# Nanobody mutations against a helical site on a Bacillaceae group-specific protein

The site on this group-specific protein from Bacillaceae posed a problem of mixed chemistry. Its helices exposed aliphatic and aromatic side chains among arginines, a lysine and several carboxylates, so a binder had to cover greasy surface while leaving the nearby charges paired or solvated.

Target sequence: MLNSLPKEVKISVTRSISSAFEKYMESIQWDEQTYAIDQFLAYWRTYAEENASWFRQLDDEIKRDPRFHEELAEKINDVIEKILNEPPTEQEIRTLNELIGRLGVDDIDYTCKMEAKYHIRRLTEQETGRRSQNGKQ

Starting binder, a 118-residue nanobody: QVQLVESGGGLVQPGGSLRLSCVASGFTFSTFATNWFRQAPGKEREFVAGVDTFLGITYYADSVKGRFTVSRDDAKNTVYLQMNSLKPEDTGVYYCKRIDLNDRLSLWGQGTQVTVSS

All structures and binding effects described here came from computation, and none from measurement. Residues are numbered sequentially along each chain, not by an antibody scheme. Each mutant was built on and compared with the template, the best design up to that point, and every mutation was in the binder.

## Phe32Met/Tyr59Pro/Asp100Ser

Phe32 in CDR1 packed on target His69, Leu72, Ala73 and Ile76, Tyr59 in CDR2 lay against target Arg64 and His69, and Asp100 in CDR3 grazed target Asn77. This mutant was predicted to impair binding severely, and no reliable complex emerged. Removing two aromatic rings and forcing proline into a strand could each have done harm.

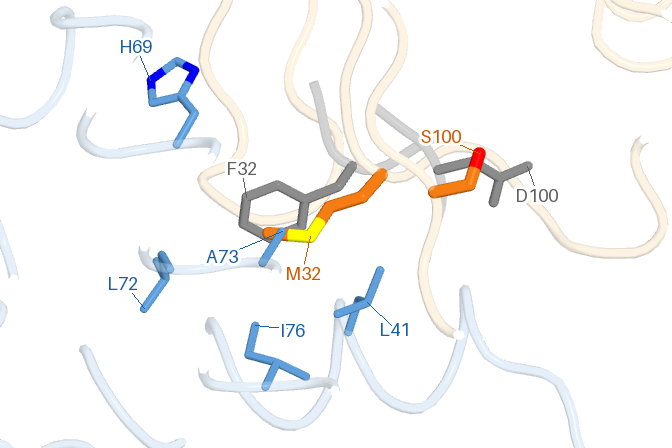
Phe32Met and Asp100Ser near target Leu41, His69, Leu72, Ala73 and Ile76, with old side chains gray, new ones orange and target residues blue. The close-ups each come from a single predicted structure, whose polar contacts are dashed; the text goes by what most predictions agree on, which may be fewer bonds.

## Asn35Trp

Asn35, at the end of CDR1, only brushed target Pro66. Predicted affinity decreased sharply with tryptophan. The indole packed on target Pro66 and His69, and other contacts formed nearby, but binder Ile57 left target Lys63 and His69, and binder Arg104 lost its salt bridge to Asp78. The bulky ring probably displaced the rest of the interface.

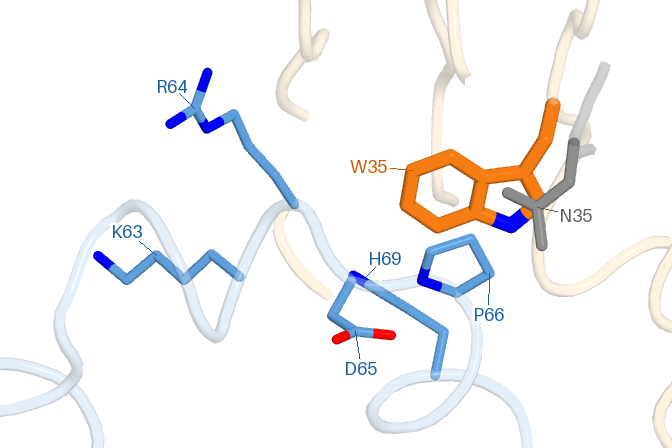
Asn35Trp with target Lys63, Arg64, Asp65, Pro66 and His69.

## Asp52Gly/Leu55Arg

In CDR2, Asp52 hydrogen-bonded to target His69, while Leu55 rested on target Phe55. The result was a large predicted loss, with no dependable binding pose. Deleting a hydrogen bond and putting a charge against an aromatic surface were both plausible causes.

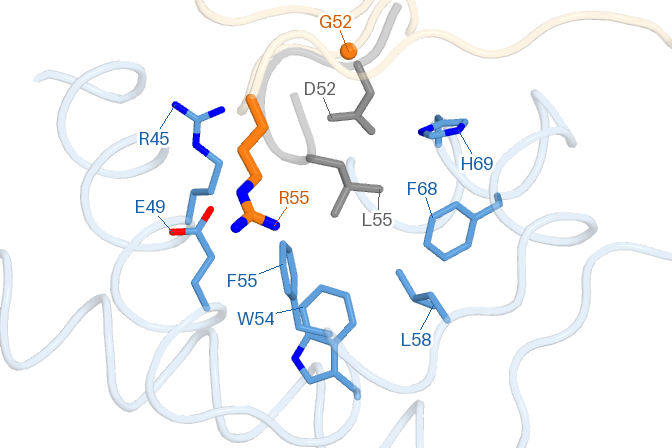
Asp52Gly/Leu55Arg, laid onto the template's pose, with target Arg45, Trp54, Phe55, Leu58, Phe68 and His69.

## Tyr59Leu

Tyr59 packed on target Arg64 and His69. Leucine alone was predicted to weaken binding greatly, and the nanobody could no longer be placed with confidence. Hydrophobicity was apparently not enough here, perhaps because a flat ring suits arginine and histidine better than a branched chain does.

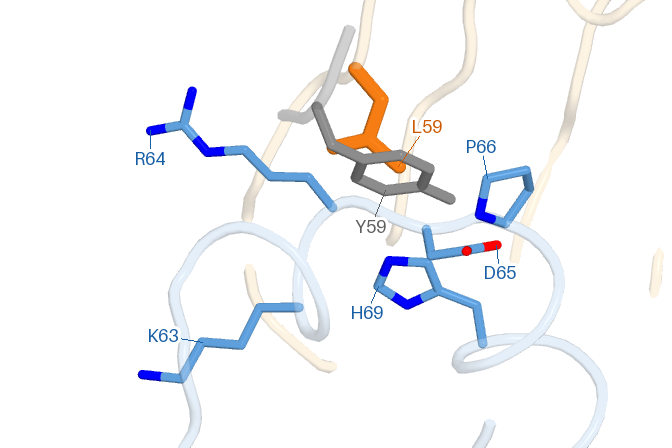
Tyr59Leu with target Lys63, Arg64, Asp65, Pro66 and His69.

## Ala33Val/Gly56Glu

Ala33 in CDR1 made only glancing contact with target His69, as did Gly56 in CDR2 with target Arg45. The pair was predicted to improve binding and became the template. Val33 packed on His69, and Glu56 formed a salt bridge with Arg45. Binder Asn35 gained a hydrogen bond to target Glu70, while binder Phe32 moved off target His69, Leu72 and Ala73. Filling a small gap and pairing a charge could both have helped, but neither was tested alone.

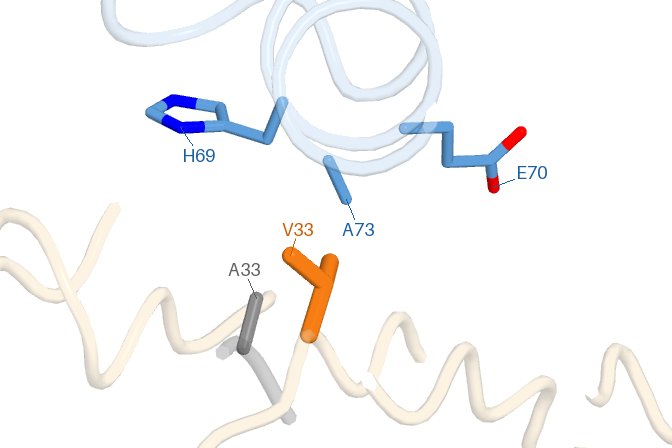
Ala33Val with target His69, Glu70 and Ala73.

## Ser30Gly

Ser30 in CDR1 sat just within reach of target Asp38. Predicted affinity was essentially unchanged, and serine stayed. Glycine made no lasting contact, suggesting that the hydroxyl had contributed little.

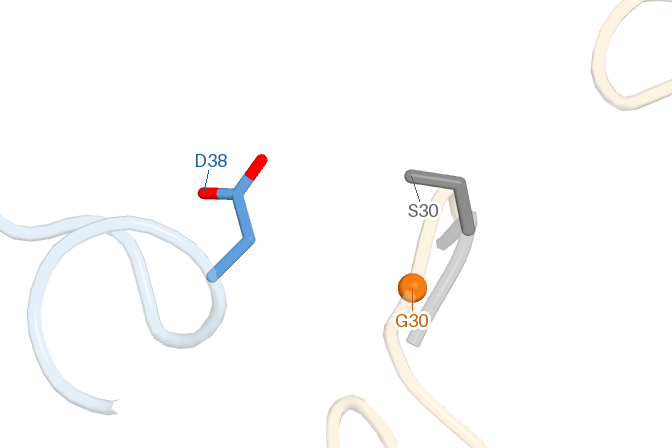
Ser30Gly with target Asp38.

## Leu55Val/Tyr59Trp

In this template, Leu55 packed on target Trp44, Phe55 and Leu72, and Tyr59 on target Arg64, Pro66 and His69. A large predicted loss followed. Val55 had no stable contact with the target, and Trp59 kept Pro66 and His69 but lost Arg64. Valine was probably too short and the indole may have fitted poorly, though their effects could not be separated.

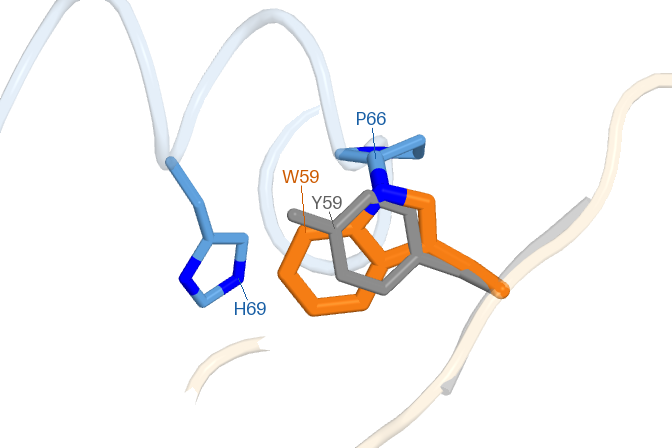
Tyr59Trp with target Pro66 and His69, the old binder laid onto the new pose.

## Ile57Trp

Ile57 in CDR2 lay against target Lys63 and His69. Tryptophan left predicted binding about where it was and was not adopted. It kept both contacts and reached target Phe55 and Leu58 as well, so there seemed to be room for bulk, although the extra packing brought no evident benefit.

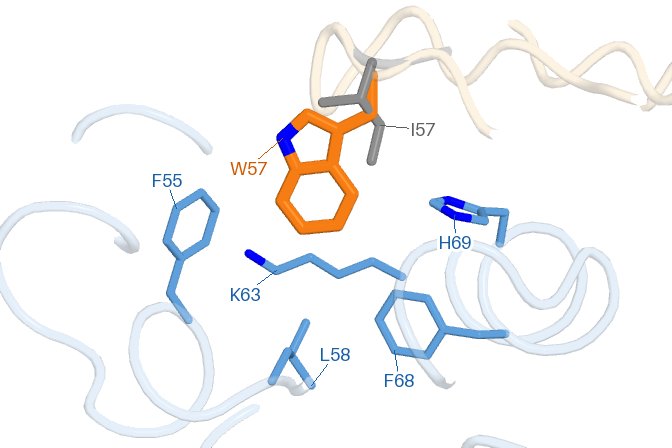
Ile57Trp with target Phe55, Leu58, Lys63, Phe68 and His69.

## Leu55Phe

Binder Leu55 occupied the patch formed by target Trp44, Phe55 and Leu72. Phenylalanine was predicted to impair binding. The ring touched target Trp54, Phe55, Leu58, Phe68, His69 and Leu72 but not Trp44, and the neighboring binder Phe54 came off target Leu41. Together with the valine and arginine mutants, this suggested that leucine's size and shape mattered more than the breadth of contact.

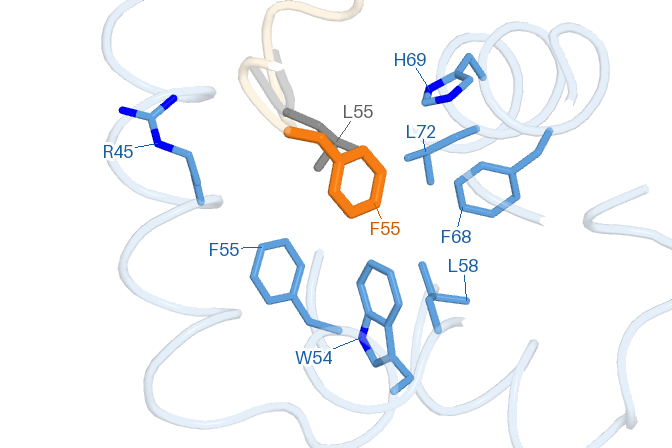
Leu55Phe with target Arg45, Trp54, Phe55, Leu58, Phe68, His69 and Leu72.

## Glu56Asp/Leu101Val

Glu56 held the salt bridge to target Arg45, and Leu101 in CDR3 packed on target Leu41, Ala73 and Ile76. Shortening both made no appreciable difference to predicted affinity, and the template was retained. Asp56 still touched Arg45 but without the salt bridge, while Val101 settled on target Ile37 and Ala73. Either that ion pair was dispensable or the valine offset its loss.

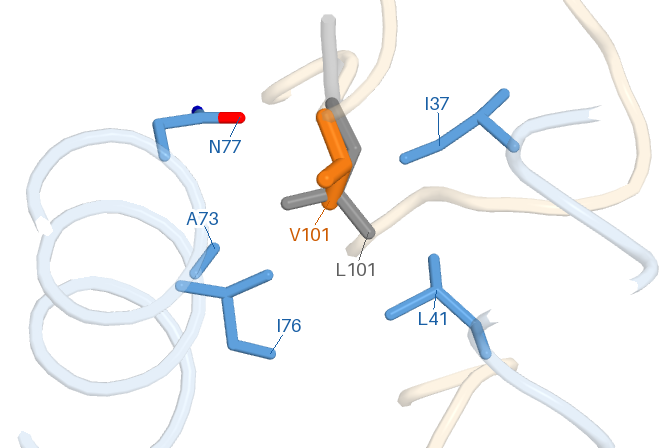
Leu101Val with target Ile37, Leu41, Ala73, Ile76 and Asn77.

## Asn102Ser

Asn102 in CDR3 leaned on target Ile37. The mutation was predicted to be neutral and was not kept. Serine scarcely reached Ile37, implying that a polar amide against this hydrocarbon had been worth little.

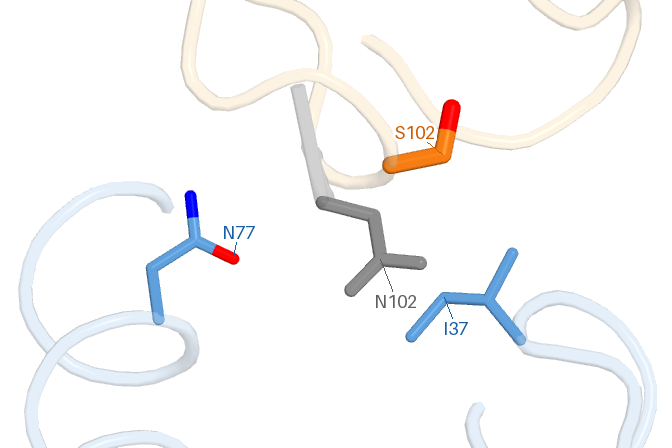
Asn102Ser with target Ile37 and Asn77.

## Arg104His

Arg104 in CDR3 formed salt bridges with target Asp78 and Glu81 and hydrogen-bonded to the backbone of target Asn77. Predicted affinity held steady with histidine, and arginine remained. His104 only packed on Asn77, but the backbone of binder Asp100 gained a hydrogen bond to that residue, and binder Ile99 reached target Ala73 and Glu74. These contacts may have compensated, or the salt bridges may have been too exposed to matter much.

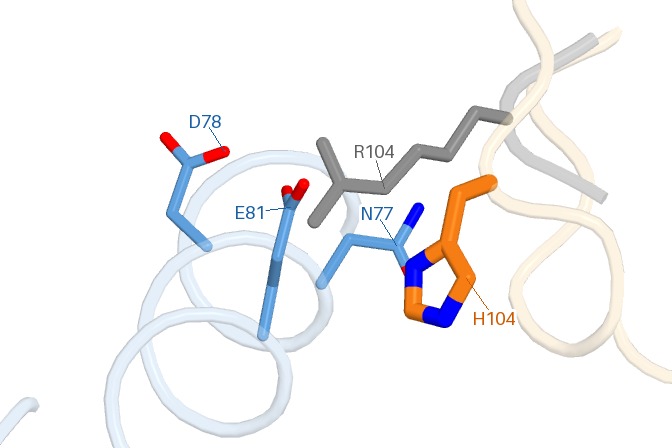
Arg104His with target Asn77, Asp78 and Glu81.

## Asn35Asp/Tyr59Phe/Asp100Arg

Asn35 touched target Pro66 and hydrogen-bonded to Glu70, Tyr59 covered target Arg64, Pro66 and His69, and Asp100 skimmed target Asn77. Predicted affinity decreased. Phe59 preserved the ring's contacts and Arg100 stayed marginal, but Asp35 lost the hydrogen bond, and binder Lys97 no longer packed on Glu70. Repulsion between Asp35 and Glu70 was a likely contributor, though the other mutations could not be excluded.

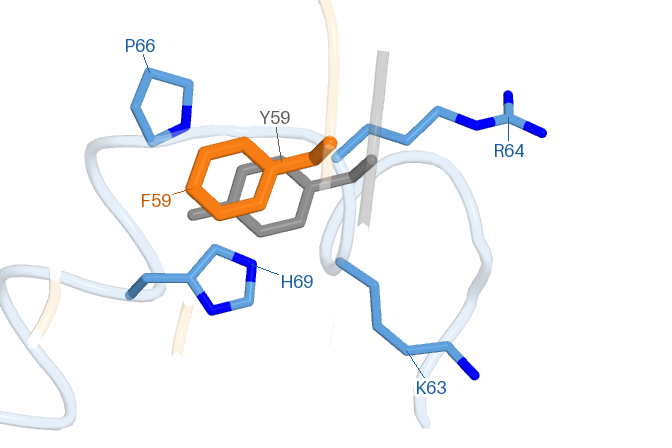
Tyr59Phe with target Lys63, Arg64, Pro66 and His69.

## Tyr59His/Asp100Lys

Here Tyr59, on target Arg64, Pro66 and His69, was replaced together with Asp100, on the fringe of target Asn77. The predicted loss was large. His59 kept Arg64 and His69, but both it and binder Asn35 lost Pro66, while Lys100 hardly met the target. The smaller, more polar ring may have covered the proline poorly, although reversing the charge at position 100 could also have contributed.

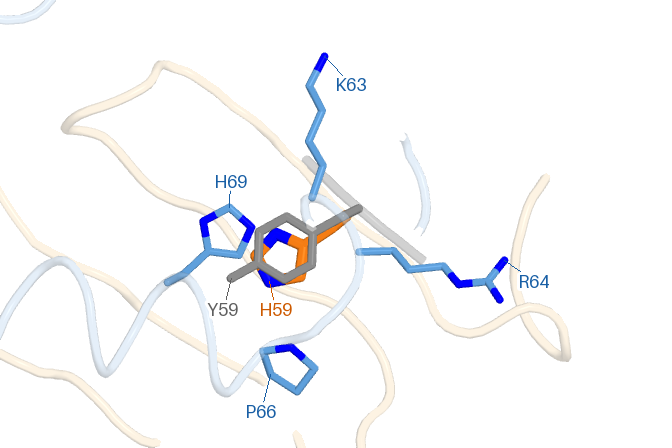
Tyr59His with target Lys63, Arg64, Pro66 and His69.

## Phe54Met

Phe54 in CDR2 packed on target Leu41, Trp44, Leu72, Ala73 and Ile76, with a backbone hydrogen bond to target Arg45. Methionine increased predicted affinity and was carried into the template. It kept all these contacts except Trp44. The backbone of binder Thr53 also bonded to Arg45, binder Leu55 reached target Phe68, and binder Leu101 reached target Ile37. A flexible chain probably fitted between the helices more easily than a rigid ring, letting the loop settle.

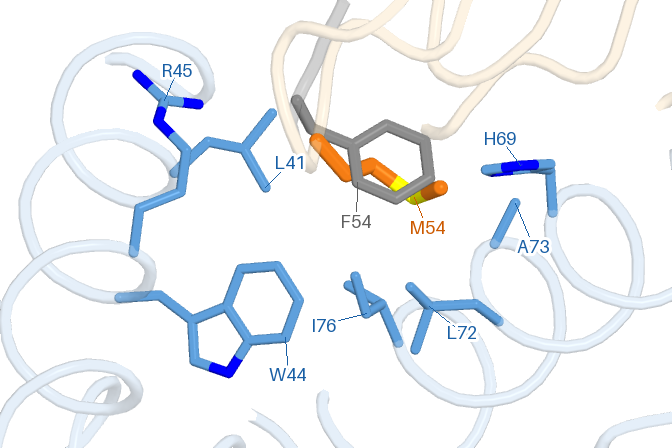
Phe54Met with target Leu41, Trp44, Arg45, His69, Leu72, Ala73 and Ile76.

## Ser30Trp/Thr31Ser/Leu101Val

Ser30 now grazed target Ile37, Thr31 had no consistent partner, and Leu101 packed on target Ile37 and Asn77. This mutant gave a predicted gain and became the template. Trp30 spread over target Ile37, Asp38 and Leu41, Ser31 remained free, and Val101 kept only Ile37. At Asn77, a backbone hydrogen bond from binder Asn102 replaced the contacts of binder Arg104. Covering more hydrophobic surface with the indole was a plausible explanation, but no mutant isolated it.

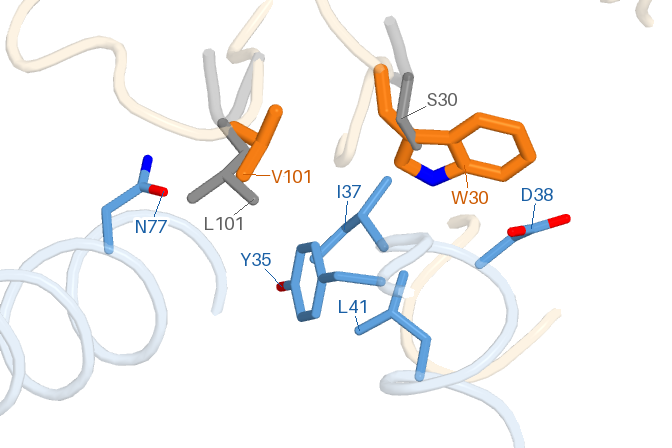
Ser30Trp and Leu101Val with target Tyr35, Ile37, Asp38, Leu41 and Asn77.

## Trp30Val/Lys97His/Arg104Lys

Trp30 covered target Ile37, Asp38 and Leu41, while in CDR3 Lys97 formed a salt bridge with target Glu70, and Arg104 with target Glu81. Together the mutations were predicted to impair binding greatly. Val30 fell short of Leu41, His97 made a hydrogen bond to Glu70 in place of the salt bridge, and Lys104 switched to target Asp78. Since position 104 had tolerated histidine earlier, the changes at 30 and 97 seemed the likelier causes.

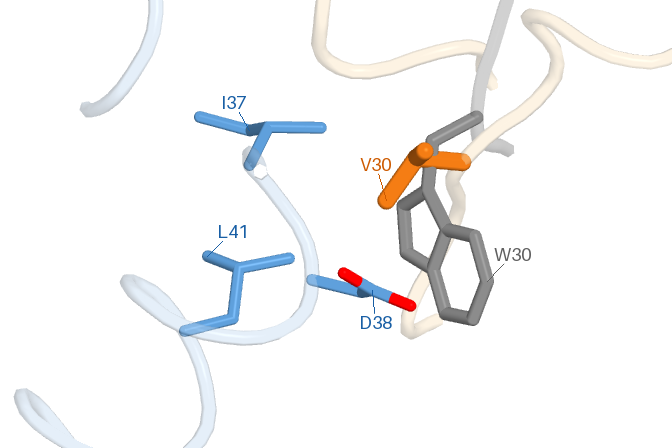
Trp30Val with target Ile37, Asp38 and Leu41.

## The final design and what the site asks of a binder

The best design carried Ser30Trp/Thr31Ser/Ala33Val/Phe54Met/Gly56Glu/Leu101Val. It had a confidently modelled interface and was predicted to bind far better than the starting nanobody.

Final sequence: QVQLVESGGGLVQPGGSLRLSCVASGFTFWSFVTNWFRQAPGKEREFVAGVDTMLEITYYADSVKGRFTVSRDDAKNTVYLQMNSLKPEDTGVYYCKRIDVNDRLSLWGQGTQVTVSS

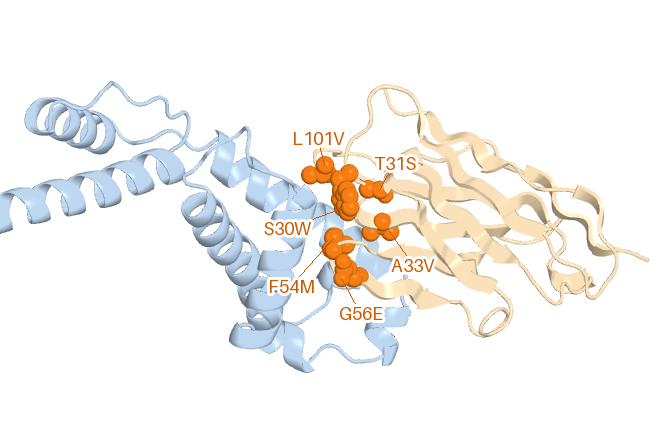
The whole final complex, with the target pale blue, the binder pale orange and side chains that differ from the start as orange spheres.

The predictions favored well-fitted hydrophobic side chains in CDR2: flexible methionine at binder position 54 against target Leu41, Leu72, Ala73 and Ile76, and leucine at 55 against target Trp44, Phe55, Phe68 and Leu72. They also favored tyrosine at 59, across target Arg64, Pro66 and His69. Every mutant that replaced it had lower predicted affinity, although only leucine was tested alone.

On evidence from combined mutations, the predictions supported large aromatics at binder positions 30 and 32 over target Ile37 and Leu41, and valine at 33 on His69. The preferred polar partners, on similar evidence, were Asp52 for target His69, neutral Asn35 and positive Lys97 for target Glu70, and an acidic residue at 56 beside target Arg45. Binder positions 57, 101, 102 and 104 tolerated substitution.

The predictions argued against bulk or negative charge at binder position 35, a shorter, aromatic or charged residue at 55, and giving up the tyrosine at 59. Added contacts alone did not raise predicted affinity, and large side chains fared poorly where they disturbed the packing of their neighbors.